# Fitting a nanobody to a bacterial YqcC-like protein

The surface this nanobody covers on its target, a bacterial YqcC-like domain-containing protein, combines helices and loops, with aromatic side chains and prolines among polar groups. All structures and outcomes here are computed predictions, untested by experiment.

Target sequence: MTAENIHQEIREHLLQLEAELQVQKLWSAVAPDPKALESTTPFMYDTLKLHEWLQWVFIPRLRAVIDAKGSLPHQSHVYPLADHEWQQRTDFDKQQLLRLLNRIDATLNGCEMTPASTPDTKH

Starting nanobody: EVQLVESGGGLVQPGGSLRLSCAASGFTFSSYSMSWVRQAPGKGLEWIGVILPGGIAFYNPSLKSLVTISRDNSKNTLYLQMNSLRAEDTATYYCARTKYDKVMFIPIDVDIWGQGTTVTVSS

Predicted structure:
């Protein structure tokens, strides 16, 4: 799959993800505290709930990379994180969100991997 | 020099349990996300899970009932507890230091692999 095809596929998945977050009432007009967005922890896990990270970090930054025709991440585990974080949630229907995140992970993980991403016996 | 050294592999009977250890050196262990990955004979790499610096772990959903990842930052050691082992869990198990993308704030690649420890589940 060419880089342009991967970018278009991710763009479409992000549109669907945004729409589903809105349907599930997980999309907010009120931005998080700017200090929360300064986190350097993966997923900004220490300062943001997962749906906040998706809306305010993941979606807009991934769109910006695509708009700039930049290099996408080679690996993504957002689906396992969502499966963990939403395991106990019964206040919204998570199934379509989980399916969309799984598709995004699958598309990103299908990017060409370099030999450096395999086990290396050198130290 | 950065090193990851797995131990605790060996022969185990079906239904048994095993705890793998990974000794880390040459870097600030407490600041990194760490992963376990396995490779069954003749198969590709299978991601098991990741543990964040703050100690939250999440897993490949197909494995989450069988495994627990933990860390002891005072000993620079990562652990993988495996229970109810089956012949299909026979594999080489790798400890890995996980990079994350500072733009996307997601785990993206393994930058350092251990040499692996072999687990054989004999029928």
């Amino acid at each position: 799959m060419t880089a342009e095809n991967i970018h278009q596929e991710i763009r479409e998945h992000l549109l669907q993800l945004e729409a589903e977050l809105q349907v599930q009432k997980l999309w907010s007009a009120v931005a998080p505290d700017p200090k929360a967005l300064e986190s350097t922890t993966p997923f900004m896990y220490d300062t943001l709930k997962l749906h906040e990270w998706l809306q305010w970090v993941f979606i807009p930054r991934l769109r910006a990379v695509i708009d700039a025709k930049g290099s996408l991440p080679h690996q993504s585990h957002v689906y396992p994180l969502a499966d963990h974080e939403w395991q106990q949630r019964t206040d919204f229907d998570k199934q379509q969100l989980l399916r969309l995140l799984n598709r995004i992970d699958a598309t990103l993980n299908g990017c060409e991997m370099t030999p450096a991403s395999t086990p290396d016996t050198k130290h | 020099e950065v090193q990851l050294v797995e131990s605790g592999g060996g022969l185990v009977q079906p239904g048994g349990s095993l705890r793998l250890s990974c000794a880390a050196s040459g870097f600030t262990f407490s600041s990194y996300s760490m992963s376990w990955v396995r490779q069954a004979p003749g198969k590709g790499l299978e991601w098991i899970g990741v543990i964040l610096p703050g100690g939250i772990a999440f897993y490949n959903p197909s494995l989450k009932s069988l495994v627990t990842i933990s860390r002891d930052n005072s000993k620079n050691t990562l652990y993988l507890q495996m229970n109810s082992l089956r012949a299909e869990d026979t594999a080489t198990y790798y400890c890995a230091r996980t990079k994350y993308d500072k733009v996307m704030f997601i785990p993206i690649d393994v930058d350092i692999w251990g040499q692996g420890t072999t687990v054989t589940v004999s029928s």

Numbering runs sequentially along each chain, without an antibody scheme. Every mutation is made in the binder, on the best design so far, called the parent sequence.

## The CDR loops around target Pro42 and Phe43

Problem: Phe105 lies against target Ser39, Thr40, Met44 and Arg61 and shares a backbone hydrogen bond with Phe43. What is Phe105 to Gly likely to do to binding?

Solution: Likely nothing, so the parent sequence stays. Glycine only grazes target Phe43 and Trp53, suggesting that the ring adds little despite its contacts.

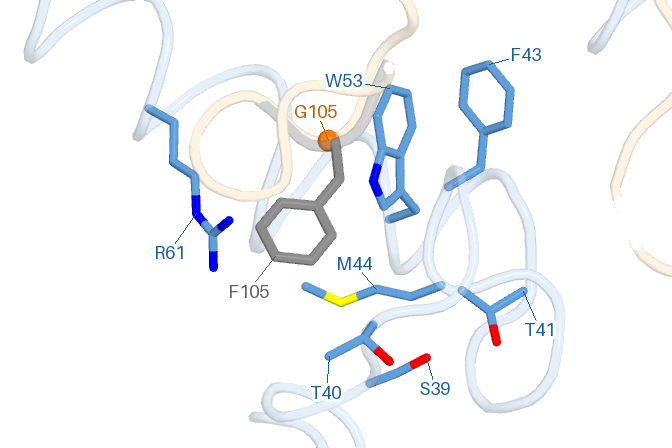
Phe105 to Gly near target Phe43, Met44 and Arg61, with the old side chain gray, the new residue orange and the target blue. These views use one predicted model apiece and draw its polar contacts as dashes; the description keeps to bonds found in a majority of the models.

Problem: Binder Phe58 nestles among target Phe43, Pro80, Leu81 and His84. Is binding preserved in the Phe58 to Met variant?

Solution: No, predicted binding is greatly reduced, and no reliable pose emerges. A flexible chain probably cannot fill this mostly hydrophobic site as the flat ring does.

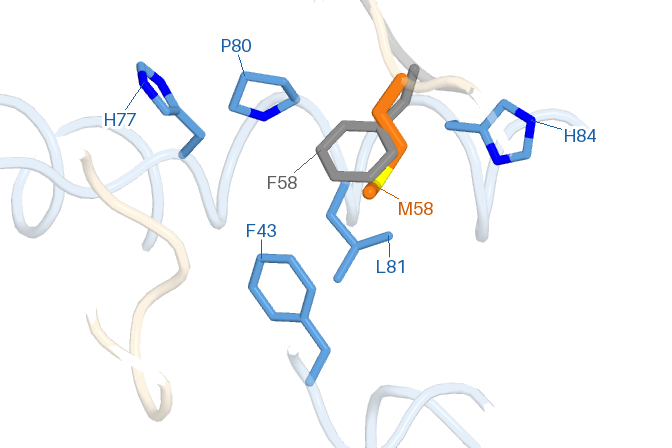
Phe58 to Met, overlaid on the parent pose beside target Phe43, Pro80 and His84.

Problem: Tyr100 touches target Pro42 and hydrogen-bonds to the Thr40 backbone, Asp101 brushes target Pro73, and Val103 bonds through its backbone to target Arg61. Are Tyr100 to Gln, Asp101 to Phe and Val103 to Glu likely to make the binder stickier?

Solution: No, likely less sticky. The pose is uncertain. Losing the ring against target Pro42 may matter, but the three effects cannot be separated.

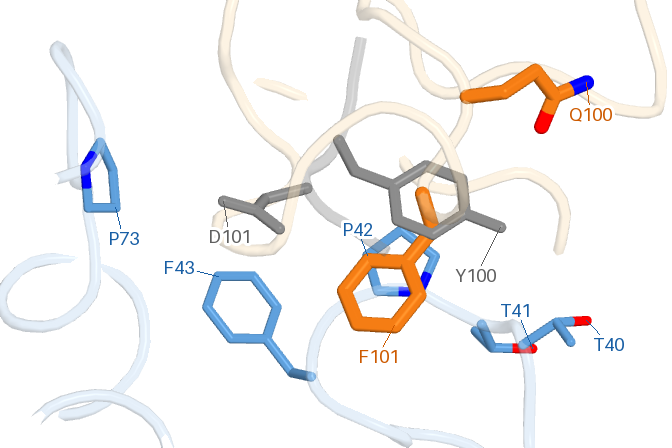
Tyr100 to Gln and Asp101 to Phe, overlaid on the parent pose near target Thr40, Pro42 and Pro73.

Problem: Ile106 sits against target Phe43, Trp53 and Pro73, while Ser33 and Tyr59 skim target Pro42 and Pro80, respectively. Do Ser33 to Tyr, Tyr59 to Arg and Ile106 to Glu together improve or spoil binding?

Solution: They are predicted to spoil it badly, leaving no dependable pose. Burying a charge at position 106 is one plausible cause.

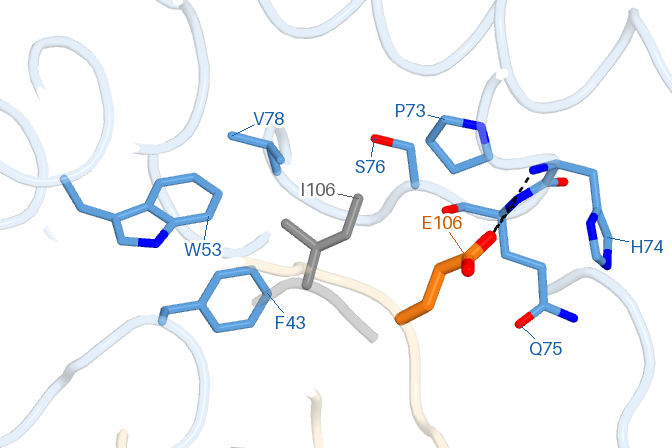
Ile106 to Glu near target Phe43, Trp53 and Pro73.

Problem: What is Ile106 to His alone, against the same target Phe43, Trp53 and Pro73, likely to do to binding?

Solution: Likely diminish it sharply. The variant cannot be placed with confidence. This patch appears to need a nonpolar side chain, which neither histidine nor glutamate supplies.

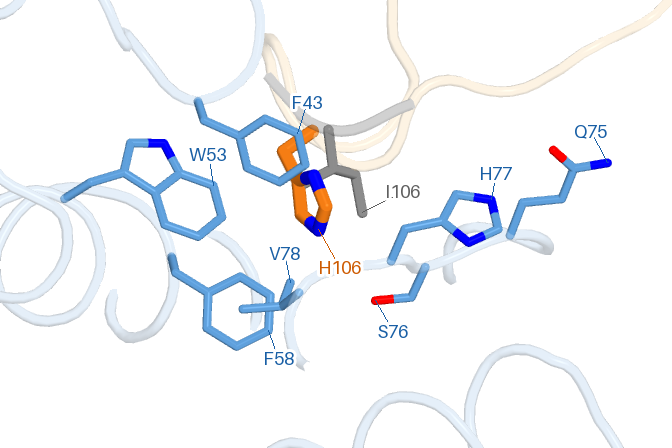
Ile106 to His near target Phe43, Trp53 and Gln75.

Problem: Ser33 in CDR1 only just reaches target Pro42. Is binding preserved with Ser33 to Asp?

Solution: No, it is predicted to fall steeply, with no settled pose. So slight a contact does not explain this, though a carboxylate may be costly to shield from water here.

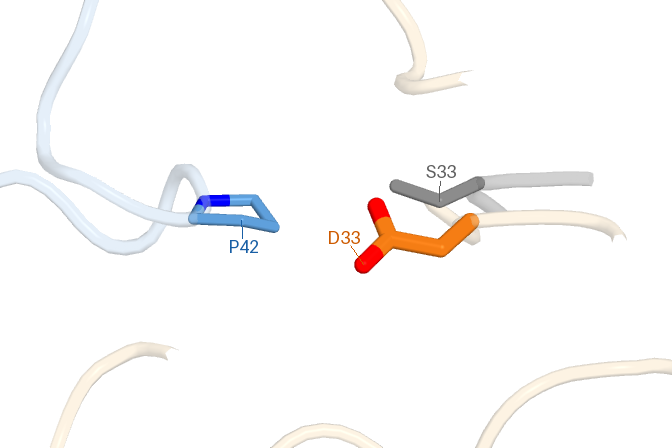
Ser33 to Asp beside target Pro42.

## CDR2 beside target Tyr45 and His84

Problem: Is Phe58 to Tyr, which adds a hydroxyl to the binder ring touching target Phe43, Pro80, Leu81 and His84, likely to make the binder stickier?

Solution: No, likely far less sticky, and without a trustworthy pose. Together with the methionine result, this suggests a site that needs a ring but cannot accommodate a polar tip.

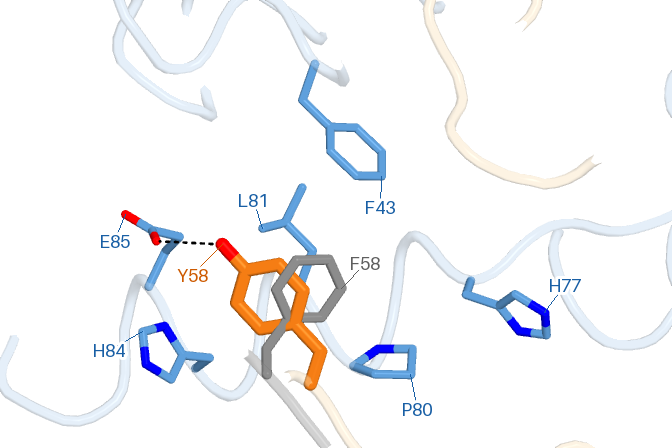
Phe58 to Tyr, overlaid on the parent pose among target Phe43, Leu81 and His84.

Problem: Ile56 rests on target Tyr45. Does Ile56 to Leu tend to improve or spoil binding?

Solution: It greatly improves predicted binding, and this variant becomes the parent sequence. Leu56 still meets target Tyr45, perhaps fitting better because it branches farther from the backbone. Elsewhere, Tyr100 and Trp113 gain hydrogen bonds to the target backbone at Thr41 and Ser117, Met104 reaches target Pro73, and Ile108 loosens from target Pro73 and Gln75.

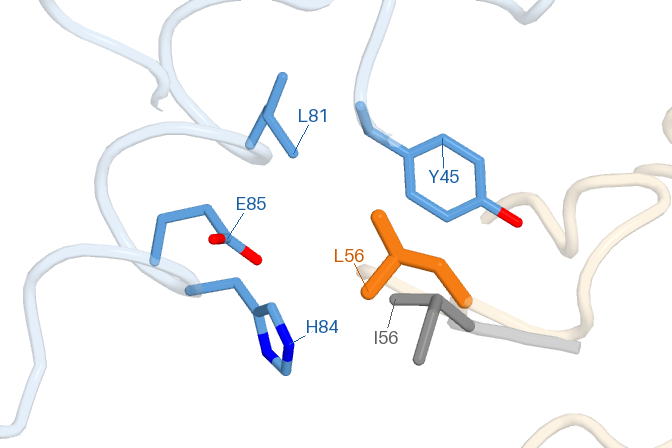
Ile56 to Leu near target Tyr45, Leu81 and His84.

## CDR3 and the target surface from Arg61 to Gln75

Problem: Phe105 now touches target Thr40, Met44 and Arg61, keeping its backbone bond to Phe43. What is Phe105 to Gly likely to do in this setting?

Solution: Again, likely nothing, and it is not kept. Glycine skims target Trp53 and Arg61, and the new bonds to target Thr41 and Ser117 disappear. Neither they nor the ring seem essential.

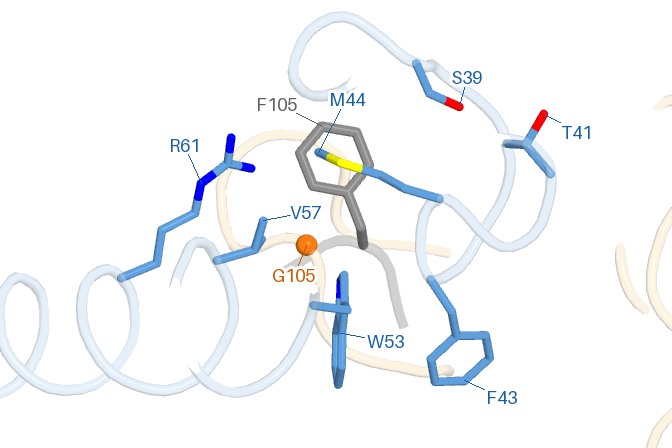
Phe105 to Gly near target Met44, Trp53 and Arg61.

Problem: Leu56 contacts target Tyr45, Ile108 grazes target Pro73 and Gln75, and Asp109 brushes target His74, Gln75 and Ala116. Is binding preserved with Leu56 to Ile, Ile108 to Tyr and Asp109 to Tyr?

Solution: No, modelled binding is much reduced and the pose is unresolved. The variant undoes the favorable leucine, and two bulky rings may also crowd the target loop.

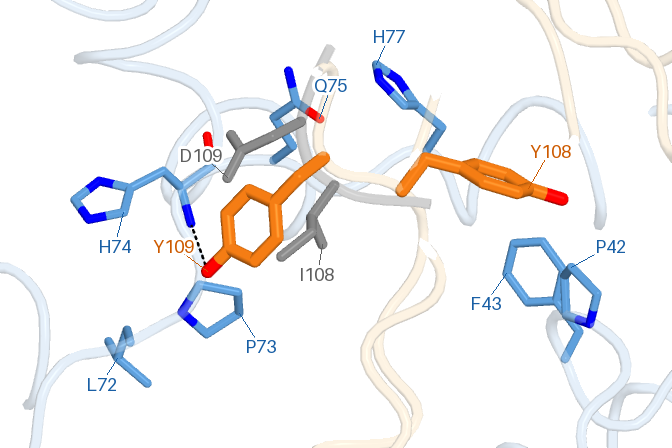
Ile108 to Tyr and Asp109 to Tyr near target Pro73, His74 and Gln75.

Problem: With Ile108 only lightly touching target Pro73 and Gln75, is Ile108 to Thr likely to make the binder stickier?

Solution: Yes, likely much stickier, making this the new parent sequence. Thr108 and Asp109 both hydrogen-bond to the target Gln75 backbone, while Tyr100 packing against target Thr41 and the Trp113 bond to target Ser117 are lost. A smaller, polar residue may better suit this exposed backbone.

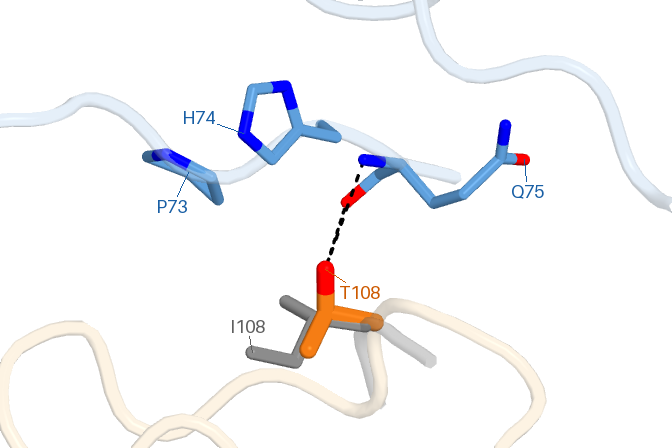
Ile108 to Thr beside target Pro73, His74 and Gln75.

Problem: Leu56 leans on target Tyr45, the Val103 backbone bonds to target Arg61, and Met104 fits against target Phe58, Arg61, Leu62 and Pro73. Would Leu56 to Arg, Val103 to Glu and Met104 to Leu improve or spoil binding?

Solution: They are expected to spoil it severely, despite a salt bridge from Arg56 to target Glu85. Leu104 misses target Phe58, Ile106 leaves target Pro73, and Thr108 loses its hydrogen bond. Poorer hydrophobic packing may be responsible, though no single mutation can be blamed.

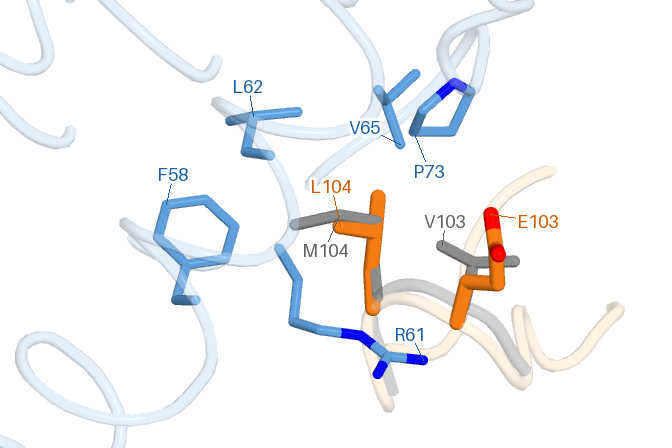
Met104 to Leu and Val103 to Glu near target Phe58, Arg61 and Leu62.

Problem: Val110 makes no lasting contact with the target. What is Val110 to Pro likely to do to binding?

Solution: Likely nothing, so the parent sequence stands. Proline grazes target Gln75 and Ser117. Asp109 now rests against target Gln75, but both hydrogen bonds to that residue vanish, so they may not be the main benefit of Thr108.

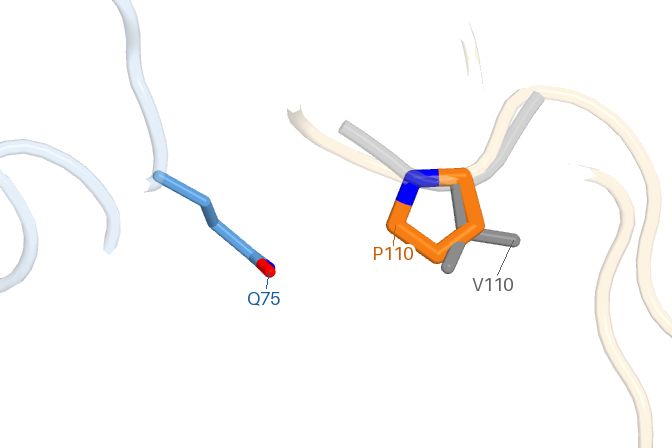
Val110 to Pro near target Gln75.

Problem: Tyr100 touches target Pro42 and bonds to the Thr40 and Thr41 backbone. Phe105 contacts target Thr40, Phe43, Met44, Val57 and Arg61, while Val110 has no steady partner. Is binding preserved with Tyr100 to Phe, Phe105 to Gly and Val110 to Pro?

Solution: Preserved and improved, by prediction, and all three join the parent sequence. Phe100 stays on target Pro42 without the hydrogen bonds, Gly105 keeps the backbone bond to target Phe43, and packing again replaces the bonds to target Gln75. The glycine and proline were each neutral alone, so the gain may come from removing the hydroxyl or from the combination.

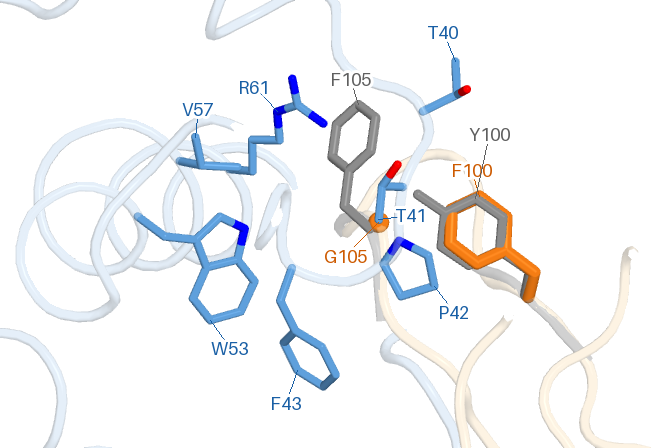
Phe105 to Gly and Tyr100 to Phe near target Thr40, Pro42 and Phe43.

## The CDR2 face and the CDR3 tip

Problem: Leu52 lies against target Pro42, Phe43 and Tyr45. Is Leu52 to Tyr likely to make the binder stickier?

Solution: No, likely far less sticky. No convincing pose is found, perhaps because tyrosine is too large for the space against this loop.

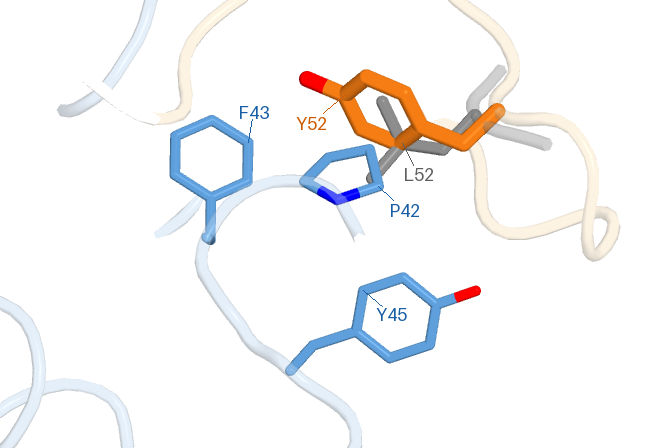
Leu52 to Tyr beside target Pro42, Phe43 and Tyr45.

Problem: Tyr59 makes glancing contact with target Pro80. Does Tyr59 to Asn tend to improve or spoil binding?

Solution: It seems to do neither in the prediction and is not carried forward. Asn59 keeps the light touch, and framework Leu45 picks up target Thr114. Position 59 is probably peripheral.

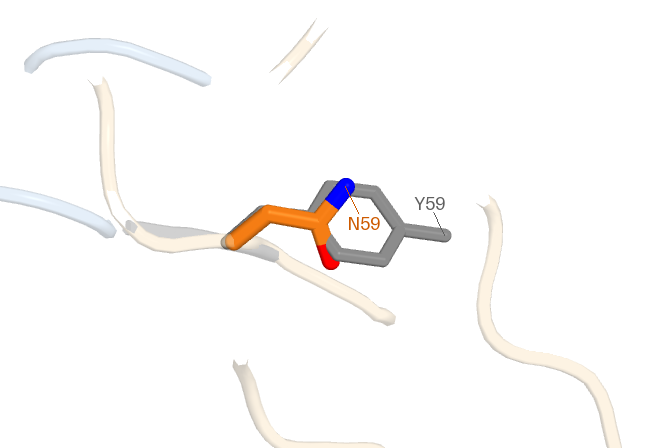
Tyr59 to Asn, with no target residue close enough to draw.

Problem: Leu56 meets target Tyr45, Ala57 skims target His84, and Met104 contacts target Phe58, Arg61, Leu62 and Pro73. What are Leu56 to Ile, Ala57 to His and Met104 to Asn likely to do to binding?

Solution: Likely diminish it greatly. His57 and Asn104 form backbone hydrogen bonds to target His84 and Trp53, but the pose shifts, and Leu52 and Ile106 leave target Phe43. Lost methionine packing and the return to isoleucine could both contribute.

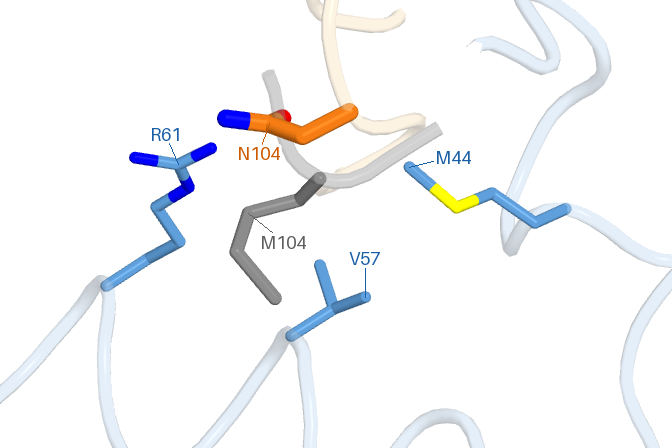
Met104 to Asn near target Met44, Val57 and Arg61, with the parent overlaid on the variant's pose.

## The whole interface

The best design carries Ile56 to Leu, Tyr100 to Phe, Phe105 to Gly, Ile108 to Thr and Val110 to Pro, and its predicted interface is far better than the starting one.

Final nanobody: EVQLVESGGGLVQPGGSLRLSCAASGFTFSSYSMSWVRQAPGKGLEWIGVILPGGLAFYNPSLKSLVTISRDNSKNTLYLQMNSLRAEDTATYYCARTKFDKVMGIPTDPDIWGQGTTVTVSS

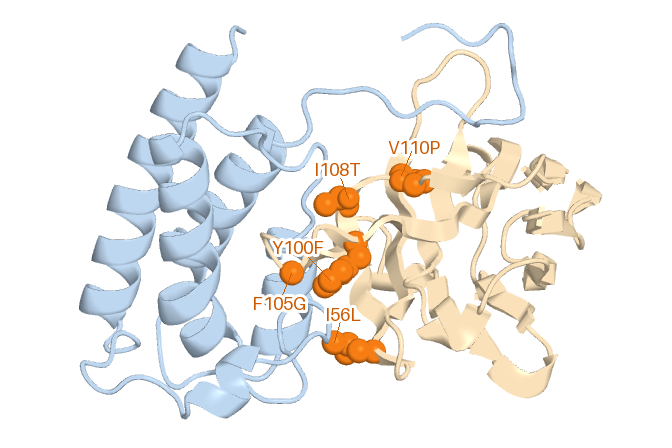
The final complex, with the target pale blue, the binder pale orange and the changed side chains as orange spheres.

The predictions favor a closely fitted hydrophobic core around target Phe43: phenylalanine at binder position 58, leucine at 52 and isoleucine at 106. They prefer leucine at 56 against target Tyr45 and a small, polar threonine at 108 near target Gln75. Met104 against the target helix and Phe100 on target Pro42 also look useful, though these positions change only in combinations. Position 105 appears to need only its backbone. Framework Trp47, Pro61 and Lys64 add contacts, including a salt bridge from Lys64 to target Asp83, but their importance is untested.

The predictions argue against polar or charged residues at binder position 106, aspartate at 33, tyrosine at 52, and even methionine or tyrosine at 58. They favor keeping nonpolar packing over trading it for new hydrogen bonds or salt bridges.